# Minibinder substitutions against a Staphylococcaceae phage tail protein

The target was a phage tail family protein from Staphylococcaceae, possibly a single domain of it.

Target sequence: MLEDRWIKIITEKGTVDAQDLLPGFMFSELRMDSPEVVSNNLTMSGKDGEMPGQLTFAPFNITVKCGFDGWDESDAYLAEMKLREIFALRERYVVVSSQMPSVKYPVEYVSINQNLEQIPFIEFEVSLKVYKGYSESLYETNQYNKTSDKWQFGNGLLVNDDIKYKHNTTSFKIFNGSSDTIAPFPHRHKLIIKINVNAPKGFKLINRTTGDVFEYKKAITKSKQIIINGIYPTIDGKRVGIDTNHEWLTLSPGYNDIEIIGTDITEPTAEFIFPFIYR

Starting binder: MSEKEMQKKIPKILHLIEYMEDLSKSKKEEIKEIILDILKNIIKSYGSNDEIDNKVEKEFEKVLDEIINDGDFEKLEDKAFDIIMEYLEKAKKN

Predicted structure:
């Protein structure tokens, strides 16, 4: 029972497993408040011609229920002080728990409150704000390894040989296991696309499923990788957005049909890097 | 203009901001005027009210002036994005 329950706090300084740091600590559950759905009239009607608007998620709170086994109620103040050292950080961080080990919550600290109704058991509720308004898969598409324990997406999907995020063809599929469209604009969802291609007159990157078209208008060789970080393309760290059509790709839930086209293009490679997002 | 054509003007503004970073001060001033003209066209298309419209123009121009005077580019680019997005949210509610 206790071996199956844990919560980890991930910061720039590393990962803290609360069970290893605090004697008697017990994680019991992570409760998610219902996210508020905000109708956004920044419509992308041109993508399908039938979608007059997009929904966004407001930030929401999660509640971590935890306690201390083997402590008495006179120790409650000390227990709360110990919890503050782990959770009451001034910076944003990530939590992952045994309840959904393939899902991470990017959070900021809100509060700690003791549940006095659980005496003599010392119980606390830690409130954290999911400031993005969504949770993410623990790993991104480039971090899954078929020969390691990094092989499960947060929605219960498993990494397998049929799902690829690196391709060397001009036509291929990209699977988005998210509950929503990955949209770098206006929602700032993470999507990184790396392309190497010989394109003497530039190229277009097309998502046939969504209708999105990205165009790079200058000549490029495969030795010069273009990295499209959302709406910000770079080559060798230099920003090249001025040389584009100023458009971006999105990925709808499920399979997306991707195509690279251009005059006399050869030797394309593409990599798509993003986490899945969940509401 | 269509909603889609309007929406792609926002990444165009940001790409122009990126383009101006390494230019001479006089070239940056030329790009600033192009950016402000695009912003004015966005504001004209949404037409919220004079107070909101003037405030966003002034706030955005201040960010461009800070970029021209070698301010922290990454922070100022993010601020420019946020100013435009906050305006669009306010304009939609009016």
């Amino acid at each position: 029972m206790l071996e199956d329950r844990w919560i980890k706090i991930i910061t720039e300084k590393g990962t803290v497993d609360a069970q290893d740091l605090l004697p008697g600590f017990m994680f019991s559950e992570l409760r998610m408040d219902s996210p508020e759905v905000v109708s956004n009239n920044l419509t992308m009607s041109g993508k399908d011609g039938e979608m007059p608007g997009q929904l966004t998620f407001a930030p929401f709170n999660i509640t971590v229920k935890c306690g201390f086994d083997g402590w008495d109620e006179s120790d409650a103040y000390l227990a709360e002080m110990k919890l503050r050292e782990i959770f009451a950080l001034r910076e944003r961080y990530v939590v992952v728990s045994s309840q959904m080990p393939s899902v991470k919550y990017p959070v900021e600290y809100v509060s700690i409150n003791q549940n006095l109704e659980q005496i003599p058991f010392i119980e606390f509720e830690v409130s954290l704000k999911v400031y993005k308004g969504y949770s993410e898969s623990l790993y991104e598409t480039n971090q899954y390894n078929k020969t390691s324990d990094k092989w499960q997406f947060g929605n219960g999907l498993l990494v397998n040989d049929d799902i690829k995020y690196k391709h060397n063809t001009t036509s291929f599929k990209i699977f988005n296991g998210s509950s929503d469209t990955i949209a770098p604009f206006p929602h700032r969802h993470k999507l990184i696309i790396k392309i190497n291609v010989n394109a003497p007159k530039g190229f277009k990157l097309i998502n046939r499923t969504t209708g999105d078209v990205f165009e790079y208008k200058k000549a490029i060789t495969k030795s010069k990788q273009i990295i499209i970080n959302g709406i910000y393309p770079t080559i060798d760290g230099k920003r090249v957005g001025i040389d584009t059509n100023h458009e971006w790709l999105t990925l709808s839930p499920g399979y997306n049909d991707i195509e690279i086209i251009g005059t006399d293009i050869t030797e394309p490679t593409a990599e798509f890097i993003f986490p899945f997002i969940y509401r | 203009m269509s909603e889609k054509e309007m929406q792609k003007k926002i990444p165009k503004i940001l790409h122009l901001i990126e383009y101006m970073e390494d230019l001479s001060k006089s070239k940056k001033e030329e790009i600033k005027e192009i950016i402000l003209d695009i912003l004015k066209n966005i504001i004209k298309s949404y037409g919220s009210n004079d107070e909101i419209d003037n405030k966003v123009e002034k706030e955005f121009e201040k960010v461009l002036d800070e970029i021209i005077n070698d301010g922290d580019f990454e922070k100022l680019e993010d601020k420019a994005f946020d100013i435009i997005m906050e305006y669009l949210e306010k304009a939609k509610k009016n």

All structures and outcomes here came from computed predictions, and no affinity was measured.

## M85F

M85F, in binder helix 4, ranked worse than the starting design and was dropped. Phe85 lay against target Phe185 as Met85 had, but the pose shifted and binder Phe81 lost its own contact with Phe185. A rigid ring may have fitted this shared surface less easily than flexible methionine.

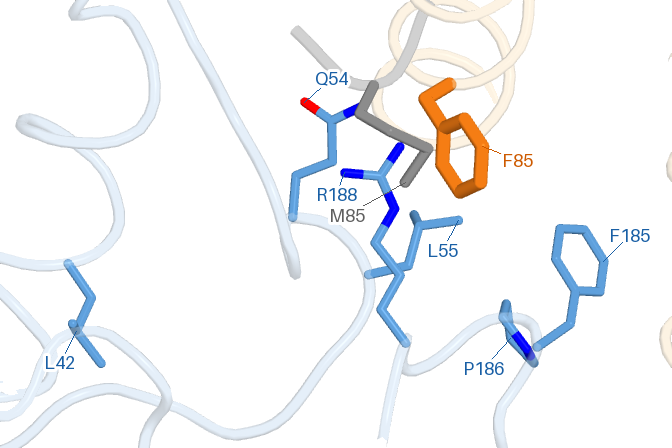
M85F near target Phe185, Pro186 and Arg188, with the old side chain in gray, the new one in orange and target residues in blue. In every panel, a dashed line is a polar contact in that particular model; the text goes by what most predictions agree on, which may be fewer bonds.

## Q7M

With Q7M, in helix 1, predicted binding improved, and this mutant became the working design. Gln7 had only grazed target Phe185 and Trp248, whereas Met7 packed against Met51 and Phe185, which probably suited a nonpolar side chain better than an amide. Binder Glu21 replaced Glu77 as a salt-bridge partner of target Arg239, while binder Phe73 gained contact with Arg239 and binder Met85 with target Pro186.

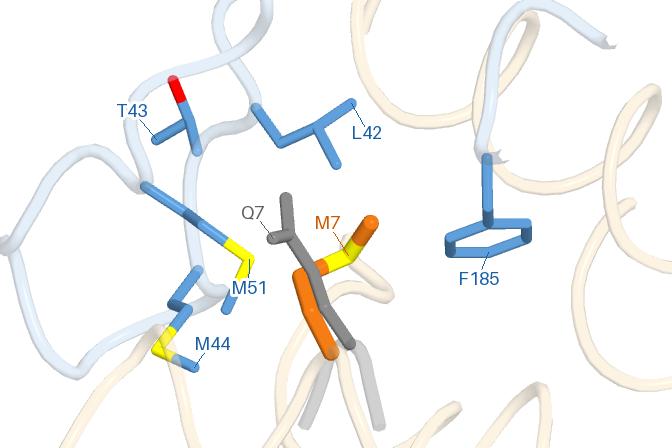
Q7M with target Met44, Met51 and Phe185.

## L88V and E89H

L88V with E89H left predicted binding essentially unchanged, and neither was kept. In helix 4, Val88 lacked the faint contact Leu88 had made with target Leu42, while His89 reached target Leu42 and Leu55 from a previously unengaged position. The pose moved, separating binder Lys8 from target Trp248 and binder Met85 from target Pro186. Gains and losses may have cancelled.

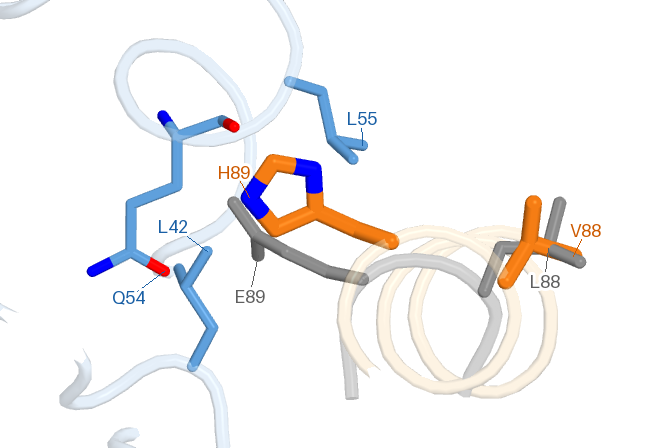
L88V and E89H near target Leu42, Gln54 and Leu55, with the old binder overlaid on the new pose.

## M85F again

M85F, now combined with Met7, scored below the working design and was discarded. Met85 had touched target Phe185 and Pro186; Phe85 exchanged Pro186 for Leu55, and binder Phe73 came away from target Arg239. The lost contacts differed between backgrounds, but both results suggested that methionine fitted better.

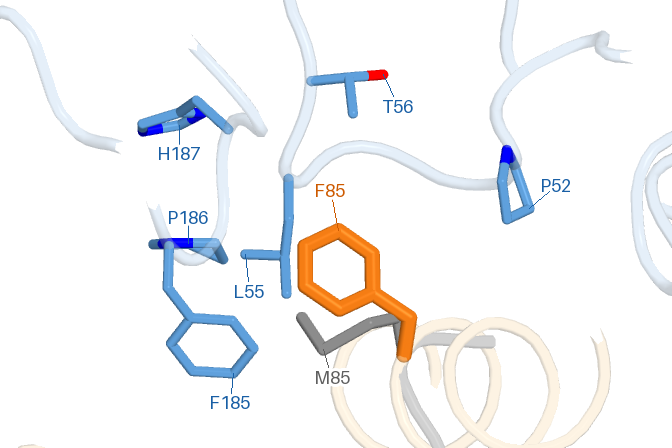
M85F near target Leu55, Phe185 and Pro186, with the old binder overlaid on the new pose.

## K12E and S45K

The K12E and S45K mutant ranked level with the working design, which stayed in place. In helix 1, Glu12 rested on target His246 just as Lys12 had. In helix 2, Ser45 had shared a backbone hydrogen bond with the target's own Ser45, whereas Lys45 bonded to the backbone of target Asp48. Binder Glu3, Met7 and Lys92 also gained contacts with target Glu50, Pro52 and Met51, respectively, without evident benefit.

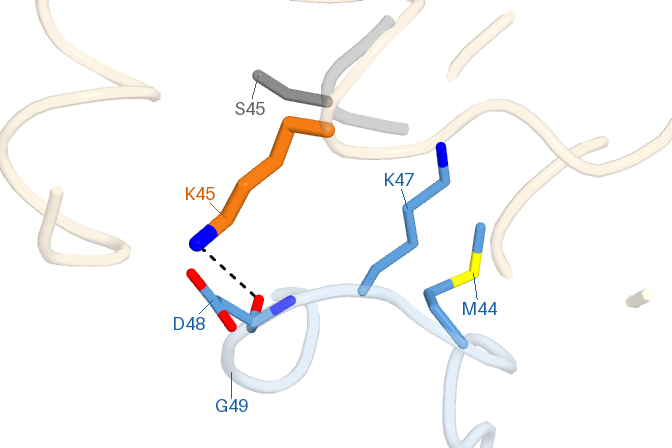
S45K with target Met44, Lys47, Asp48 and Gly49.

## K12M

K12M made no appreciable difference to predicted binding and was not retained. Binder Met12 preserved the packing of Lys12 against target His246, suggesting that this contact did not need a positive charge.

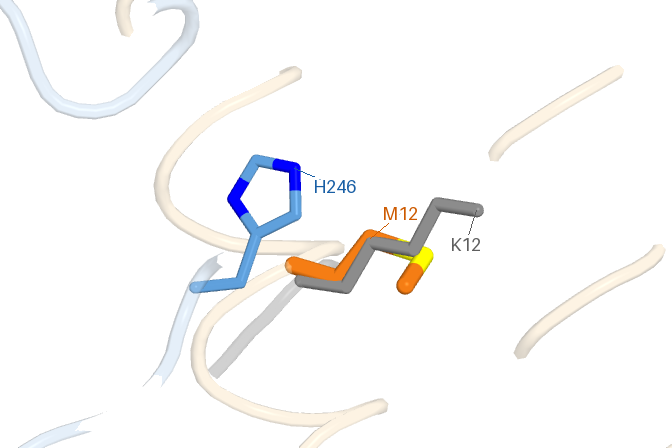
K12M beside target His246.

## F81D

F81D came out behind in the prediction and was set aside. In helix 4, Phe81 had packed against target Phe185 and Arg188. Asp81 instead formed a salt bridge with Arg188, and binder Glu77 regained its bridge to target Arg239. These charge pairs apparently could not replace the ring's packing, perhaps because exposed charges were already well satisfied by water.

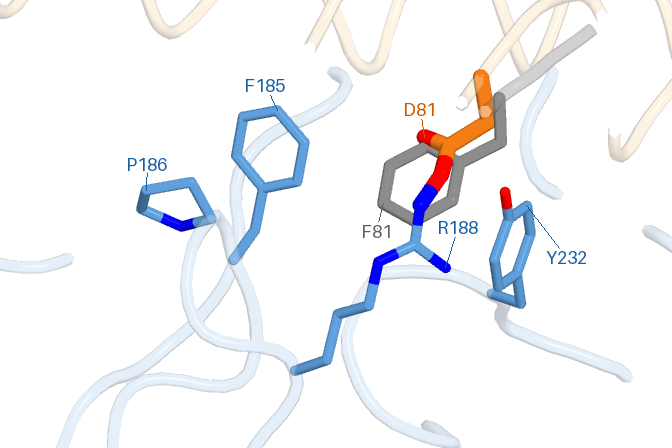
F81D with target Phe185, Pro186, Arg188 and Tyr232.

## K93N

Predicted binding was about the same with K93N, so the working design stood. Neither lysine nor asparagine at this end of binder helix 4 held a lasting contact with the target.

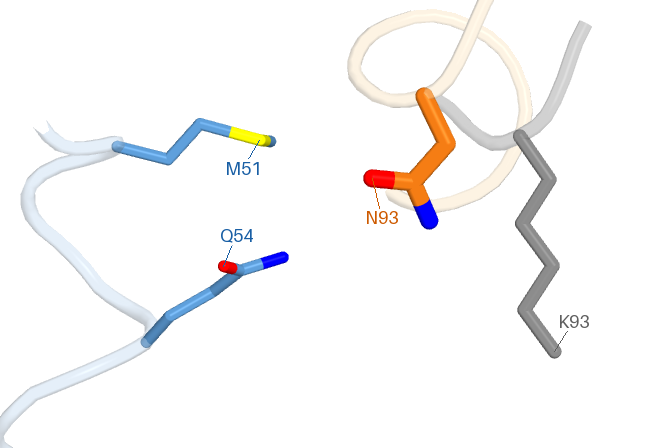
K93N with target Met51 and Gln54.

## E18Q and Y46W

Together, E18Q and Y46W ranked alongside the working design and were not adopted. In helix 1, Gln18 kept the packing of Glu18 against target Tyr232 and Arg239 but, being neutral, lost the salt bridge. In helix 2, Tyr46 had touched target Leu42 and Met51, while Trp46 found no consistent partner. Neither lost interaction appeared essential.

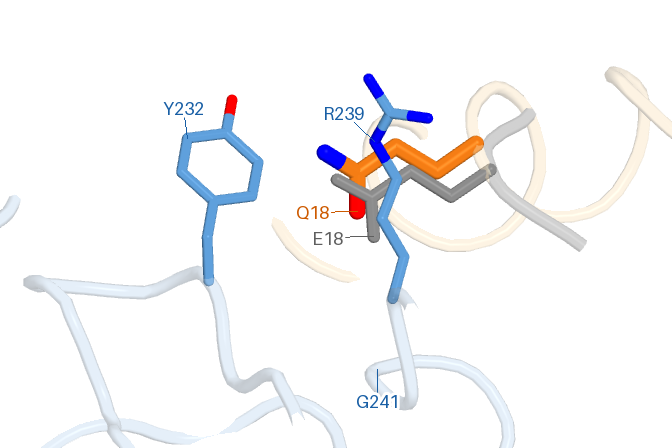
E18Q with target Tyr232, Arg239 and Gly241.

## E74Q

E74Q scored neither above nor below the working design and was left out. Glu74, in helix 4, had only brushed target Arg239, whereas Gln74 hydrogen-bonded to it. Another polar partner may have added little to an arginine already paired with binder Glu18 and Glu21.

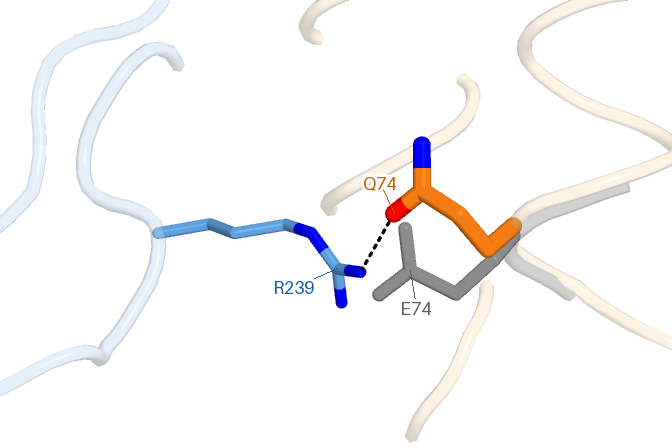
E74Q beside target Arg239.

## H15Q and F81A

The H15Q and F81A mutant was expected to be a far weaker binder and was dropped. No reliable pose emerged, so its contacts could not be read. His15, in helix 1, had hydrogen-bonded to target His246 and the backbone of Ile231 and Gly241, while packing on Gly241 and His246. Glutamine may not have reproduced that geometry, and alanine lacked the ring with which Phe81 had covered target Phe185 and Arg188. F81D had already pointed to the value of that ring, but the cost of H15Q alone remained unknown.

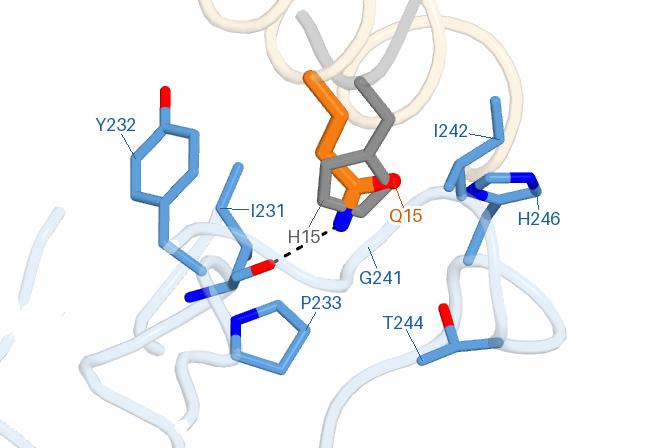
H15Q with target Ile231, Tyr232, Gly241 and His246.

## I10M and Y19V

I10M plus Y19V, both in helix 1, left the ranking about unchanged and were not carried forward. Met10 still touched target Phe185 and the smaller Val19 still touched target Ile242, so both nonpolar contacts seemed tolerant of shape. In the shifted pose, binder Met7, Leu14 and His15 gained target Trp248, Ile231 and Tyr232, respectively. Binder Lys8 lost its packing on target Glu247 and Trp248 and its salt bridge with Glu247, possibly offsetting those gains.

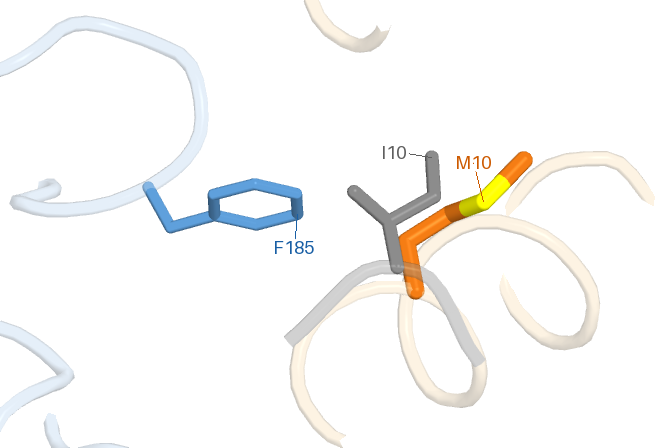
I10M beside target Phe185.

## M7Y and E18K

Predicted binding was greatly reduced by M7Y with E18K, and both were discarded. Tyr7 kept target Phe185 but traded Met51 for Pro186. Lys18 still packed on target Tyr232 and Arg239, but put a positive charge beside the arginine where Glu18 had formed a salt bridge. As the pose changed, binder His15 and Glu77 gained contacts with Tyr232, binder Phe73 left Arg239, and binder Asp82 lost its bridge to target Arg188. Since neutral Gln18 had been tolerated, repulsion was a likelier cause than the missing Glu18 bridge, although the bulkier Tyr7 could also have been responsible.

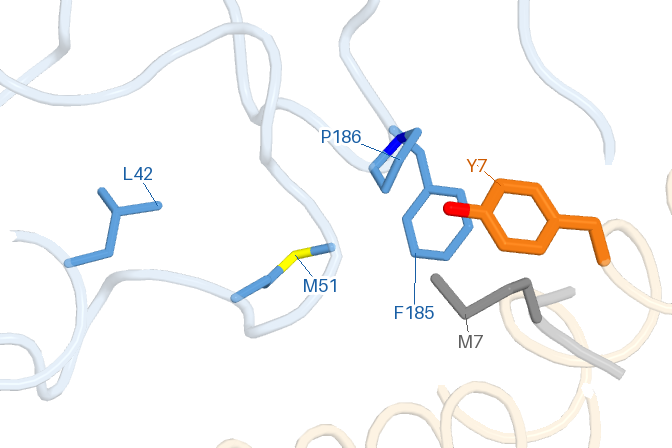
M7Y with target Met51, Phe185 and Pro186.

## K12E

On its own, K12E left predicted binding unchanged and was not kept. Glu12 maintained the contact with target His246, while binder Glu3 gained target Glu50 and binder Lys8 lost target Trp248. Lysine, methionine and glutamate had all served equally, so charge seemed unimportant here.

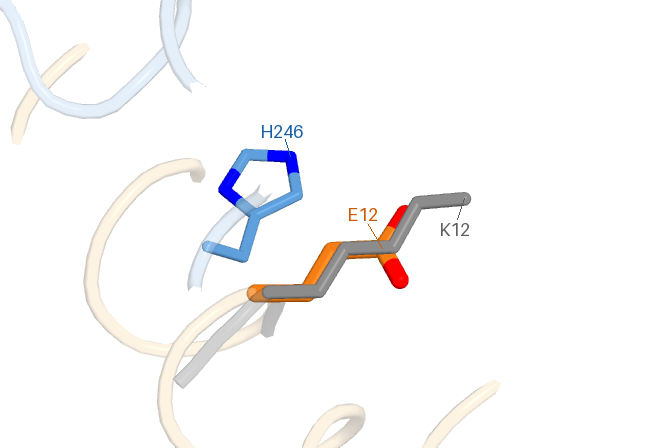
K12E beside target His246.

## E3W

E3W ranked about the same as the working design and did not replace it. Near the start of helix 1, Glu3 had touched target Met44 and Met51, while Trp3 spread across Glu50, Met51 and Pro52. Binder Met85 and Leu88 also met target Leu55, and binder Glu89 hydrogen-bonded to its backbone. Why this added contact brought no gain was unclear.

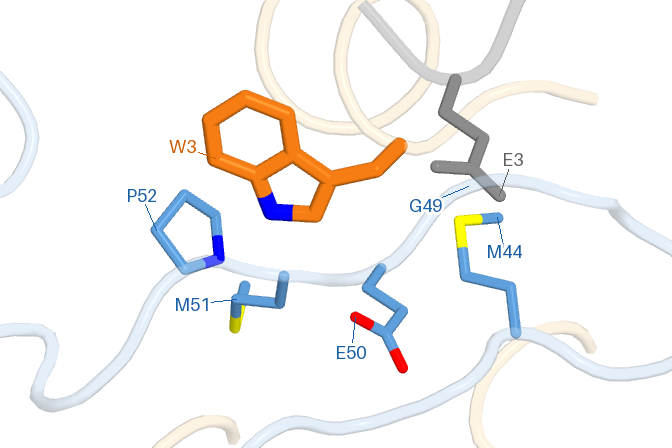
E3W with target Met44, Glu50, Met51 and Pro52.

## P11V and L36M

P11V with L36M came out ahead in the prediction, and both entered the working design. In helix 1, Val11 retained the packing of Pro11 on target Phe185, Ile231 and Trp248 and added His246. Binder Met7 gained Trp248, Lys8 moved from Trp248 to His246, and His15 gained target Tyr232, while Phe73 left target Arg239. Valine may have filled this largely nonpolar site better, and it restored a backbone NH to the helix. Position 36, in helix 2, had no stable target contact before or after, but an indirect effect was possible, so neither substitution could be credited alone.

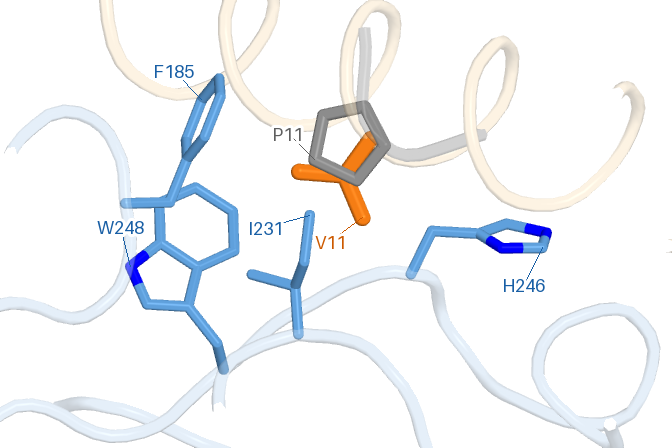
P11V with target Phe185, Ile231, His246 and Trp248.

## Final design and target preferences

The best design carried Q7M, P11V and L36M. It ranked far better than the start and had a confidently predicted interface.

Final binder: MSEKEMMKKIVKILHLIEYMEDLSKSKKEEIKEIIMDILKNIIKSYGSNDEIDNKVEKEFEKVLDEIINDGDFEKLEDKAFDIIMEYLEKAKKN

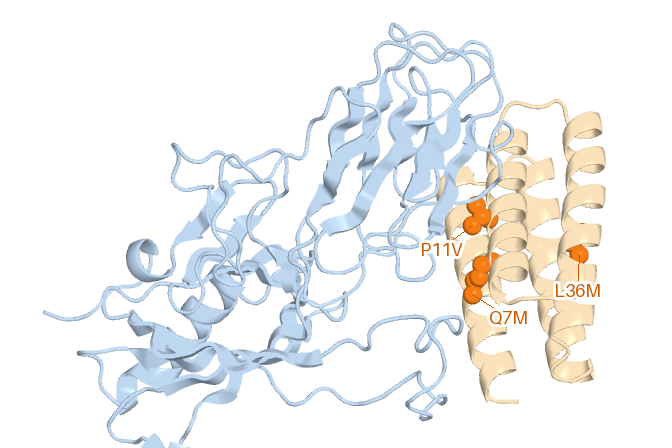
The final complex, with the target in pale blue, the binder in pale orange and side chains that differ from the start as orange spheres.

The predictions favored nonpolar coverage of target Phe185 and nearby Ile231 and Trp248, supplied by binder Met7, Ile10 and Val11 in helix 1 and Phe81 and Met85 in helix 4. Methionine was preferred to glutamine at 7 and to phenylalanine at 85, and an aromatic ring to aspartate at 81. Binder His15 hydrogen-bonded to target His246 and the backbone of Ile231 and Gly241, and looked worth preserving, although it was never changed alone. Binder Leu16 and Tyr19 covered target Ile242, with valine also tolerated at 19.

Around this core, binder Glu18 and Glu21 paired with target Arg239, Asp82 with Arg188, Lys8 with Glu247, and Lys4 with Asp212. Binder positions 3, 12, 74 and 93 accepted the substitutions tried without gain. The predictions argued against trading core packing for salt bridges, placing phenylalanine at 85, or replacing His15 and Phe81 together. Less certainly, they also disfavored a positive charge facing target Arg239 or tyrosine at binder position 7.